Side-chain preferences of a minibinder against prephenate dehydrogenase

An arginine projects from the first helix of the prephenate dehydrogenase target, offering a positive charge and hydrogen-bond donors beside a helical surface rich in aliphatic side chains. An 80-residue minibinder was varied against this site. All structures and outcomes were computed, so gains and losses refer to the predicted quality of the interface and not to measured affinity.

Target sequence: MADLINTLQNQIDRLEQQISLANEQQYQEPYFDEQLFQTNNIVTDKAFYLAKIKQTYQALMANIKSEKVEQITFLSDTLVNQIAALTRELATHNLRRKDLKNIFEETLAQKHMRHLDYLRRLQEMKYELELSPDVINQSKIAALDNRIYRCEQAINKIELEMENDGNLAE

Starting binder sequence: SPPLTEEEIEDLETYASLFEQLIEVYRLFAKFLAELYAHHNHEHGDHHHLHEQIPAVMDLLIKTFLGEEEYEEIMEMLAQ

This is the structural model for those sequences.
């Protein structure tokens, strides 16, 4: 119990800090369902959503003492959903802008490099598992082989596109 | 595309740390709820498998933050 309470307070405090640090004047609509925070209006102030999280947290603490299992379950689920939604929103805000730009502006050569780097990382993971005699590693190696195969197929398609673009430039 | 800037690397480390802490929140909630249900239902036996039926939001959290390929990597590491 004390570990859960301390961890929840720490997560809420870190979310508050991130809101303060990322509080630029840029407008961004959230990707989560507003009904999760008991509102039908679009609210762009992330501090509002944090305040709702704090309210749910306090309601949960009050209901834990009464041991009302259905209320504790509902509030626990609500709280985790609310924390996850706000954490996701904060974590992806700048990445969404940069990722969207990178996706639209990614050249075929850049896409090729990205896939080659991913393939290298998969092969390194497989090599490390092969060094261990642990039987559990066999199923993990099989899953990595499937991922390696799919990545190799994507690379082959990219290389064919690069060859065709070169031919069209003739 | 250029290599990641120092700011971008710091952002990724910060958000990875927030994600790790959220996984710990999920683990502690699952343990807490399992103990709560066991305490309240011990005399009448309930067929609820709490740890198998924890809300899909925790599973979705991991998938949402990492995308499908990174989600599969994490799930493989967590299955150890």
């Amino acid at each position: 119990m004390a570990d859960l309470i301390n961890t929840l307070q720490n997560q809420i405090d870190r979310l508050e800090q991130q809101i303060s640090l990322a509080n630029e004047q840029q407008y961004q609509e959230p990707y989560f369902d507003e009904q999760l925070f008991q509102t039908n209006n679009i609210v762009t102030d992330k501090a509002f959503y944090l305040a709702k999280i704090k309210q749910t947290y306090q309601a949960l603490m009050a209901n834990i003492k009464s041991e009302k299992v259905e209320q504790i379950t509902f509030l626990s689920d609500t709280l985790v959903n609310q924390i996850a939604a706000l954490t996701r929103e904060l974590a992806t805000h700048n990445l969404r802008r940069k990722d969207l730009k990178n996706i639209f502006e990614e050249t075929l050569a850049q896409k090729h490099m990205r896939h080659l780097d991913y393939l290298r990382r998969l092969q390194e993971m497989k090599y490390e598992l092969e060094l261990s005699p642990d039987v559990i590693n066999q199923s993990k190696i099989a899953a990595l082989d499937n991922r390696i195969y799919r990545c190799e197929q994507a690379i082959n398609k990219i290389e064919l596109e690069m060859e065709n673009d070169g031919n069209l430039a003739e | 595309s250029p290599p990641l800037t120092e700011e971008e690397i710091e952002d990724l480390e910060t958000y990875a740390s927030l994600f790790e802490q959220l996984i710990e929140v999920y683990r502690l909630f699952a343990k807490f709820l399992a103990e709560l249900y066991a305490h309240h239902n011990h005399e009448h036996g309930d067929h609820h498998h709490l740890h198998e039926q924890i809300p899909a939001v925790m599973d979705l959290l991991i998938k949402t933050f990492l995308g499908e390929e990174e989600y599969e990597e994490i799930m493989e590491m967590l299955a150890q």

In the starting model, the binder's first helix made most of the contacts, running from target L95 and A91 past R14 to V69, while its second helix touched target D77 and V80. Each mutant was made from, and compared with, the parent sequence, meaning the best design up to that point. All mutations were in the binder.

(1) Y15→E gave a predicted loss. The tyrosine had rested against target L90 and A91, whereas the glutamate mutant could not be placed reliably on the target. A charged carboxylate was probably a poor substitute for an aromatic ring on this nonpolar patch, and Y15 was kept.

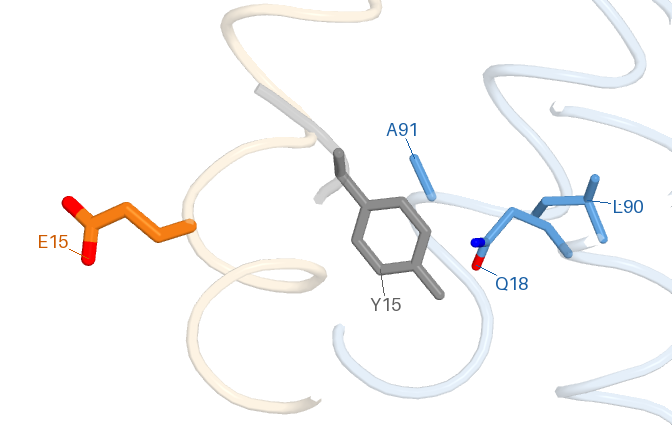
Binder Y15→E near target Q18, L90 and A91, overlaid on the earlier pose, with the old side chain gray, the new one orange and target residues blue. Throughout, dashed lines are the polar contacts of just the one model drawn; the discussion ignores those that don't recur across predictions.

(2) L22→G + H40→Y produced a large predicted loss. Binder L22 had covered target I83, A84 and T87, and H40 had met target V69; the mutant had no dependable pose and was discarded. Glycine removes a hydrophobic side chain and can loosen a helix, making it a plausible cause, although the two mutations were not separated.

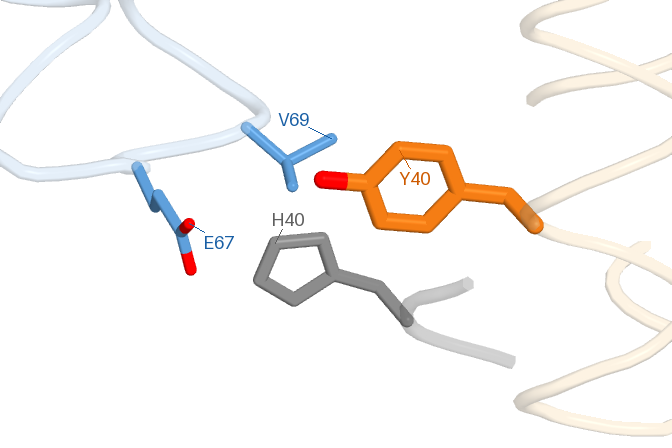
Binder H40→Y beside target E67 and V69, overlaid on the earlier pose.

(3) With L22→F, the result was a predicted loss, and the binder's placement became uncertain. Phenylalanine is also hydrophobic, so the surface formed by target I83, A84 and T87 appeared to select for shape, accommodating a branched leucine better than a larger, rigid ring. Leucine stayed.

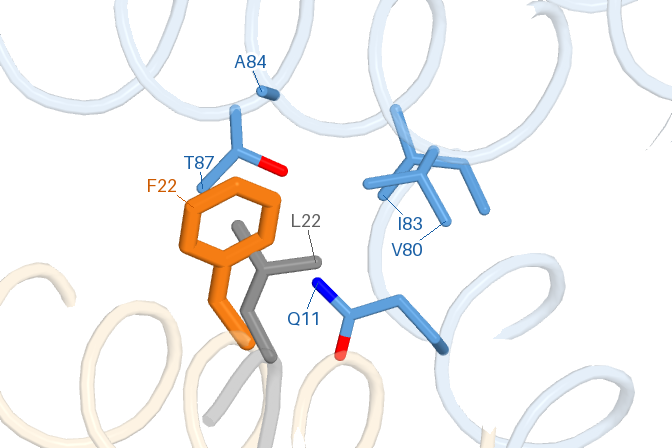
Binder L22→F among target Q11, V80, I83, A84 and T87.

(4) E73→M left the prediction essentially unchanged and was not retained. Neither glutamate nor methionine at this second-helix position made a lasting contact with the target. The pose shifted, but the added hydrophobic side chain had no evident partner.

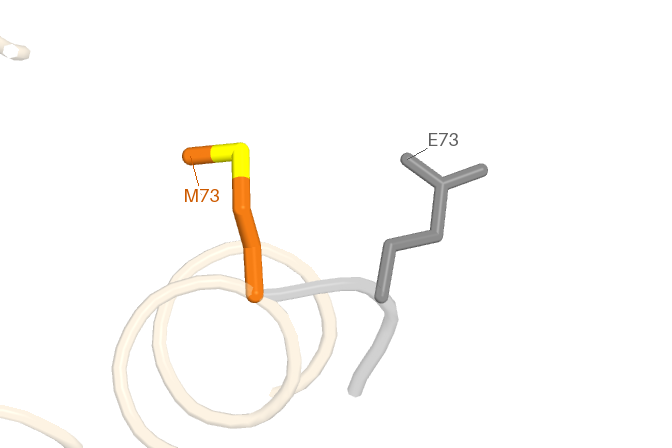
Binder E73→M in the new pose, with no target residue near enough to draw.

(5) Q21→G + F32→Y gave a predicted gain and became the parent sequence. Binder Q21 had hydrogen-bonded to target R14 and the T7 backbone while lying against N10 and Q11; glycine only grazed Q11 and R14. Binder Y32 kept the ring's contacts with target M1, L4 and I72, but not I64. As the pose shifted, binder T14 reached target Q18, while binder Y15 left target L90 and binder S17 lost a hydrogen bond to target R14. These contacts did not readily explain the gain, and neither mutation could be credited alone.

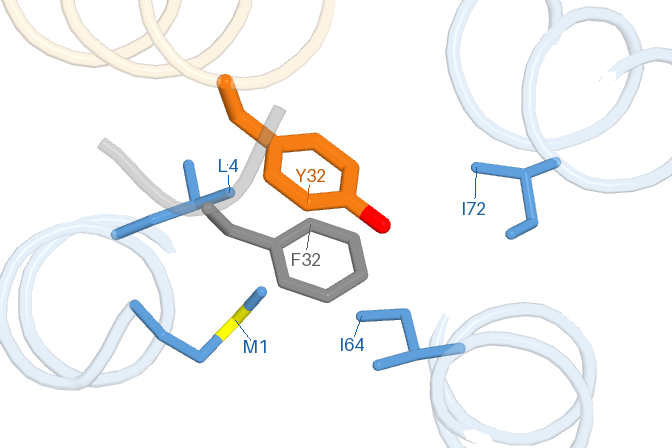
Binder F32→Y with target M1, L4, I64 and I72.

(6) F29→I made little predicted difference, so F29 remained. The ring had spanned target L4, L8, L60, S76, L79 and V80, of which isoleucine reached only L4 and V80. That hydrophobic contact may have sufficed, or new contacts from binder P2 and E8 to target F104 and I103, respectively, may have compensated.

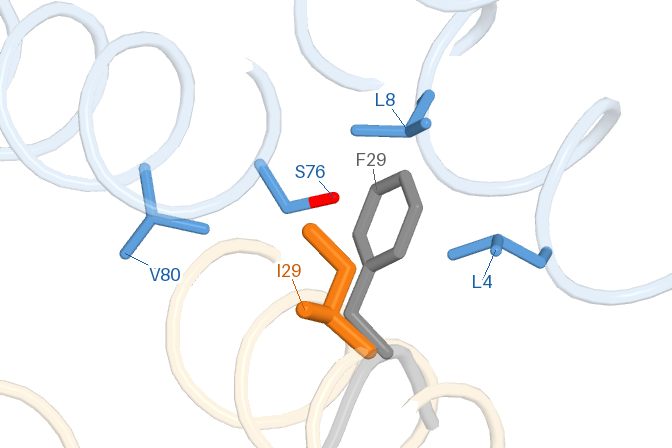
Binder F29→I in the new pose, with target L4, L8, S76 and V80.

(7) L18→H led to a predicted loss and was dropped. Leucine had lain against target R14 and Q18, with a backbone hydrogen bond to Q11, but the mutant yielded no trustworthy arrangement. The polar imidazole was probably less suited than an aliphatic chain to the methylene groups of those long target side chains.

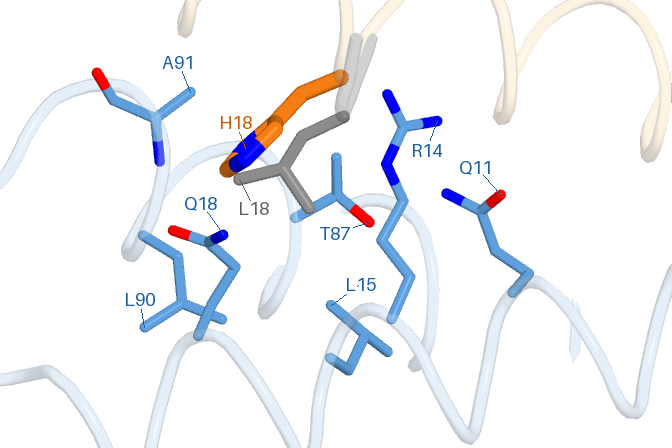
Binder L18→H with target Q11, R14, L15, Q18, T87, L90 and A91.

(8) For G21→D + M58→Y, a loss was predicted. Aspartate formed a salt bridge with target R14, while binder position 58 traded a glancing contact with target V80 for packing against D77. The pose moved, bringing binder Y15 to target Q18 and L90 but separating binder D11, T14 and F19 from target K98, Q18 and A91, respectively. The rearrangement may have cost more than it supplied, and neither mutation was kept.

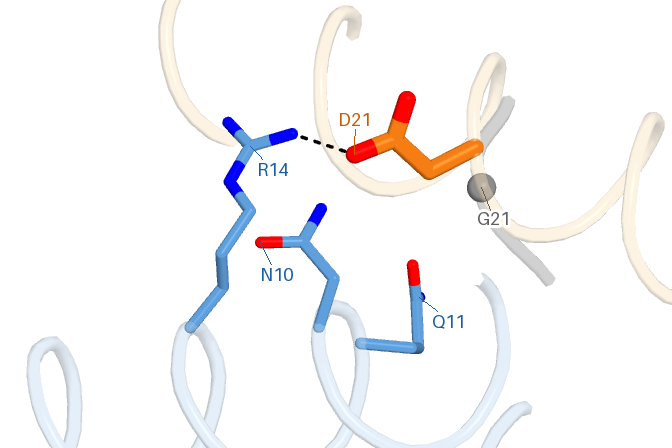
Binder G21→D in the new pose, near target N10, Q11 and R14.

(9) H40→F was neutral in the prediction and was not adopted. Both rings, late in the first helix, sat against target V69. This tolerance suggested, without proving, that the large loss in mutant 2 owed more to glycine at position 22 than to tyrosine here.

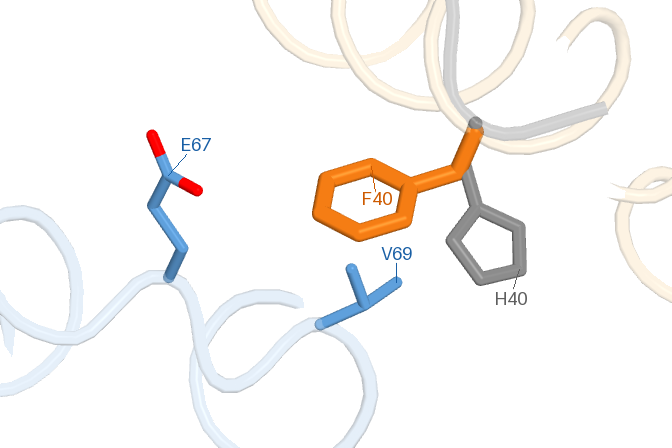
Binder H40→F in the new pose, beside target E67 and V69.

(10) S17→W + Y37→Q returned a predicted loss, leaving the parent sequence unchanged. Serine had only brushed target R14, whereas tryptophan, in a shifted pose, covered R14 and Q18 and made a backbone hydrogen bond to R14. Glutamine, however, gave up the tyrosine's packing against target V69 and T73 and its hydrogen bond to T73. That may have outweighed the new contacts, though tryptophan could also have been unfavorable.

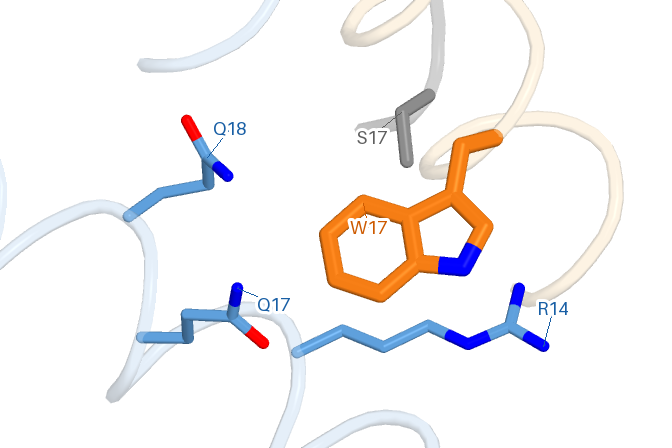
Binder S17→W with target R14, Q17 and Q18.

(11) L28→Q brought a predicted gain and was carried forward. Both side chains lay against target D3, L4 and T7, and binder Y37 ceased packing against target T73, so the contacts alone offered no explanation. With an aspartate and a threonine as neighbors, this position may simply have suited a polar side chain better.

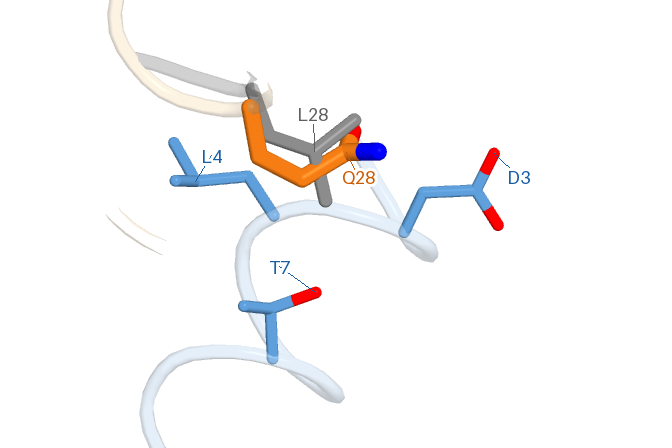
Binder L28→Q against target D3, L4 and T7.

(12) Y37→R resulted in a predicted loss. Tyrosine had touched target V69 and hydrogen-bonded to T73, while arginine found no stable partner; the pose also shifted, parting binder F19 from target R88. As glutamine had likewise disengaged here, the site seemed to favor a ring bearing a hydroxyl, and Y37 was retained.

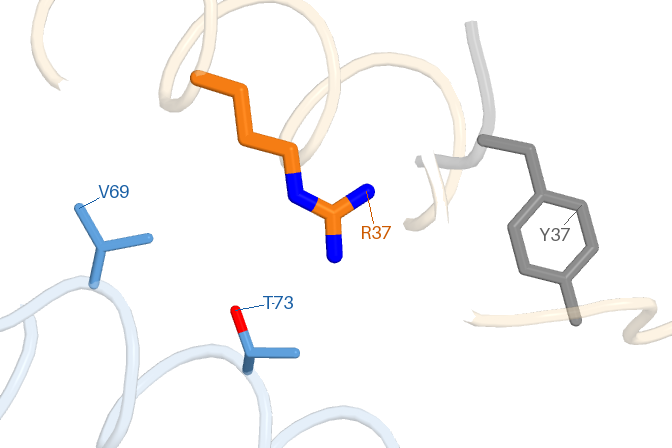
Binder Y37→R in the new pose, with target V69 and T73.

(13) For L36→Q, the predicted loss was large. Leucine had nestled against target V69 and I72, but glutamine made only marginal contact with V69. These aliphatic side chains offer an amide no hydrogen bonds, which probably explains why the exchange favored at position 28 was so costly here. The parent sequence kept L36.

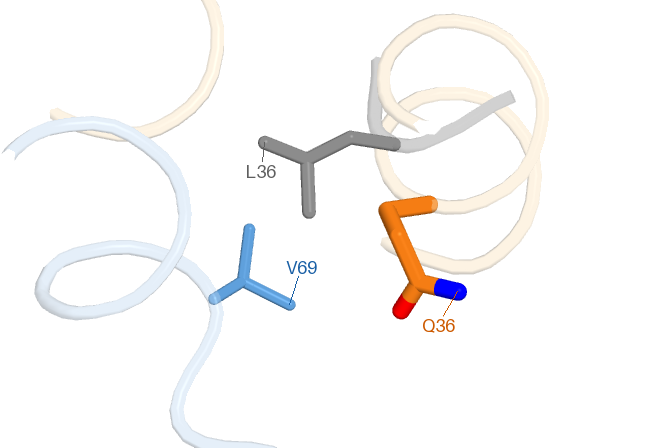
Binder L36→Q in the new pose, beside target V69.

(14) G21→D, this time alone, gave a predicted loss. Where glycine had scarcely met the target, aspartate packed against R14 and formed a salt bridge with it. Binder S17 also hydrogen-bonded to target R14 and binder Y15 regained target L90, yet binder L22 lost target I83. The charge pair may have come at the expense of neighboring hydrophobic packing, and glycine stayed.

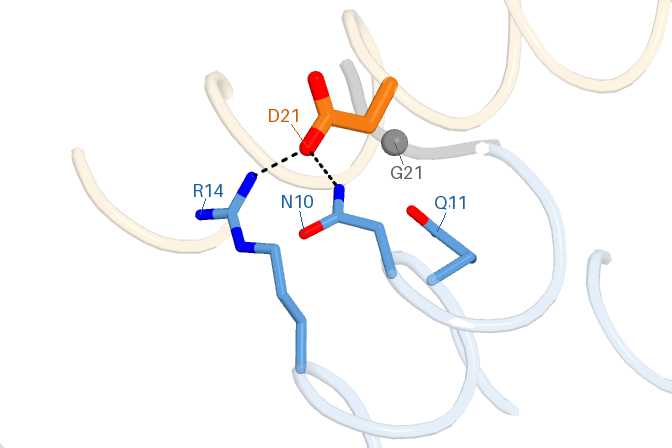
Binder G21→D in the new pose, with target N10, Q11 and R14.

(15) Q28→E caused no appreciable predicted change, and Q28 was kept. Glutamate preserved the contacts with target D3, L4 and T7, although it brought a like charge close to D3, and binder E24 left target T7 as the pose shifted. Its tolerance was consistent with polarity mattering more than charge at this position.

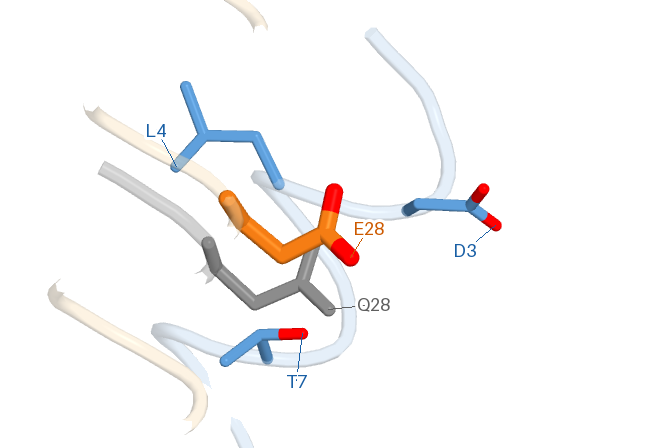
Binder Q28→E in the new pose, against target D3, L4 and T7.

(16) Y15→F + L33→M came out level with the parent sequence in the prediction and was not taken forward. Phenylalanine kept target A91 and added L95, position 33 moved from target S76 to T73, and binder L18 reached target L90. Unless opposing effects cancelled, the hydroxyl of binder Y15 was dispensable.

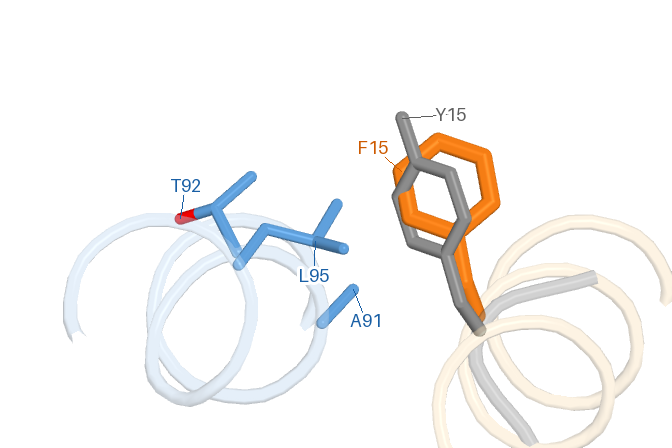
Binder Y15→F in the new pose, with target A91, T92 and L95.

(17) P55→Q yielded a predicted gain and entered the parent sequence. Proline had touched target T73, whereas glutamine had no persistent target contact. Elsewhere, binder L60 met target V80 and binder F19 left target R88. The benefit was probably indirect: replacing proline restores a backbone hydrogen-bond donor and may have let the second helix settle more favorably.

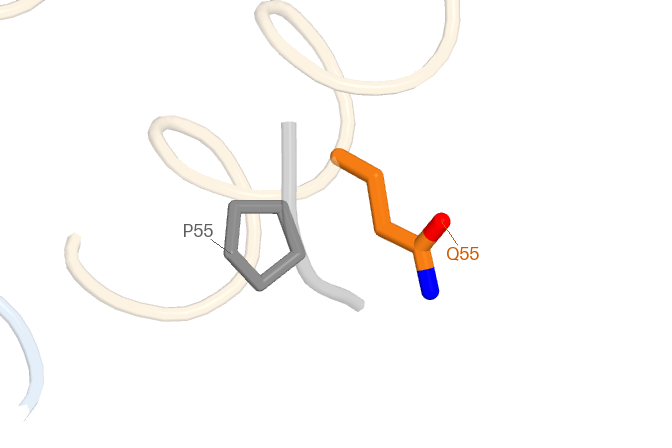
Binder P55→Q in the new pose, with no target residue close enough to show.

(18) L18→M + F65→E produced a predicted gain, and both mutations were kept. Methionine preserved the backbone hydrogen bond to target Q11 and the contacts with R14 and Q18, while extending to T87, L90 and A91. Neither residue at binder position 65 steadily engaged the target. In the shifted pose, binder K63 hydrogen-bonded to target N81 and binder E70 formed a salt bridge with target R88, while that between binder D11 and target K98 disappeared. Methionine's flexible reach was a plausible contributor, but an indirect effect of E65 could not be excluded.

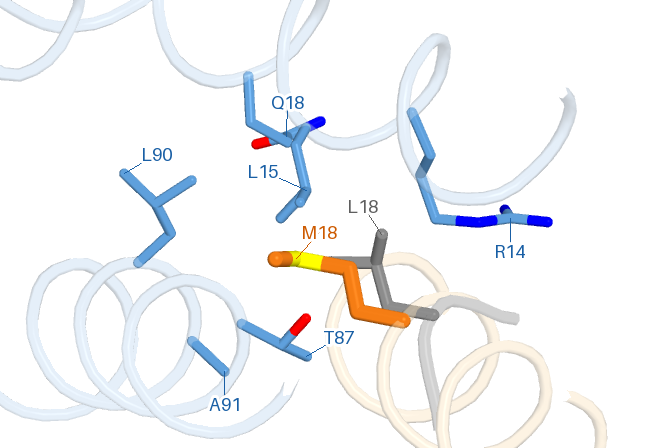
Binder L18→M in the new pose, with target R14, L15, Q18, T87, L90 and A91.

The best design overall was mutant 18, carrying L18→M + Q21→G + L28→Q + F32→Y + P55→Q + F65→E. It showed a large predicted gain over the start, and its interface was modelled with confidence.

Final binder sequence: SPPLTEEEIEDLETYASMFEGLIEVYRQFAKYLAELYAHHNHEHGDHHHLHEQIQAVMDLLIKTELGEEEYEEIMEMLAQ

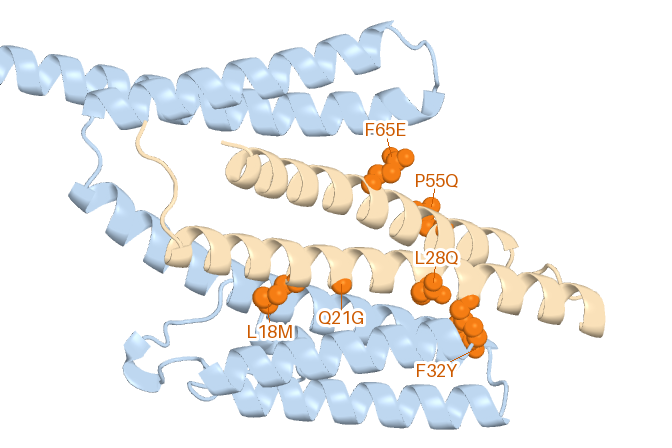
The whole final complex, with the target pale blue, the binder pale orange and side chains that differ from the start as orange spheres.

Taken together, the predictions favored a binder whose first helix presented well-fitted hydrophobic side chains along the site. The clearest preferences were leucine at position 36 against target V69 and I72, leucine at 22 against target I83, A84 and T87, and tyrosine at 37 beside target V69 and T73. Position 15 suited an aromatic ring near target A91, and position 18 a flexible nonpolar chain between target R14 and L90. Binder F29 and Y32 covered the patch around target L4, although isoleucine was tolerated at 29, as was phenylalanine at 40.

The predictions also favored a polar residue at binder position 28 and glutamine over proline at 55, whereas M18, G21, Y32 and E65 were supported only as members of pairs. They argued against glutamate at 15, histidine at 18, glutamine at 36, arginine at 37, and phenylalanine or, less certainly, glycine at 22. Aspartate at 21 was disfavored despite its salt bridge with target R14, suggesting that an added charge pair counted for less in these models than the fit of the helix as a whole.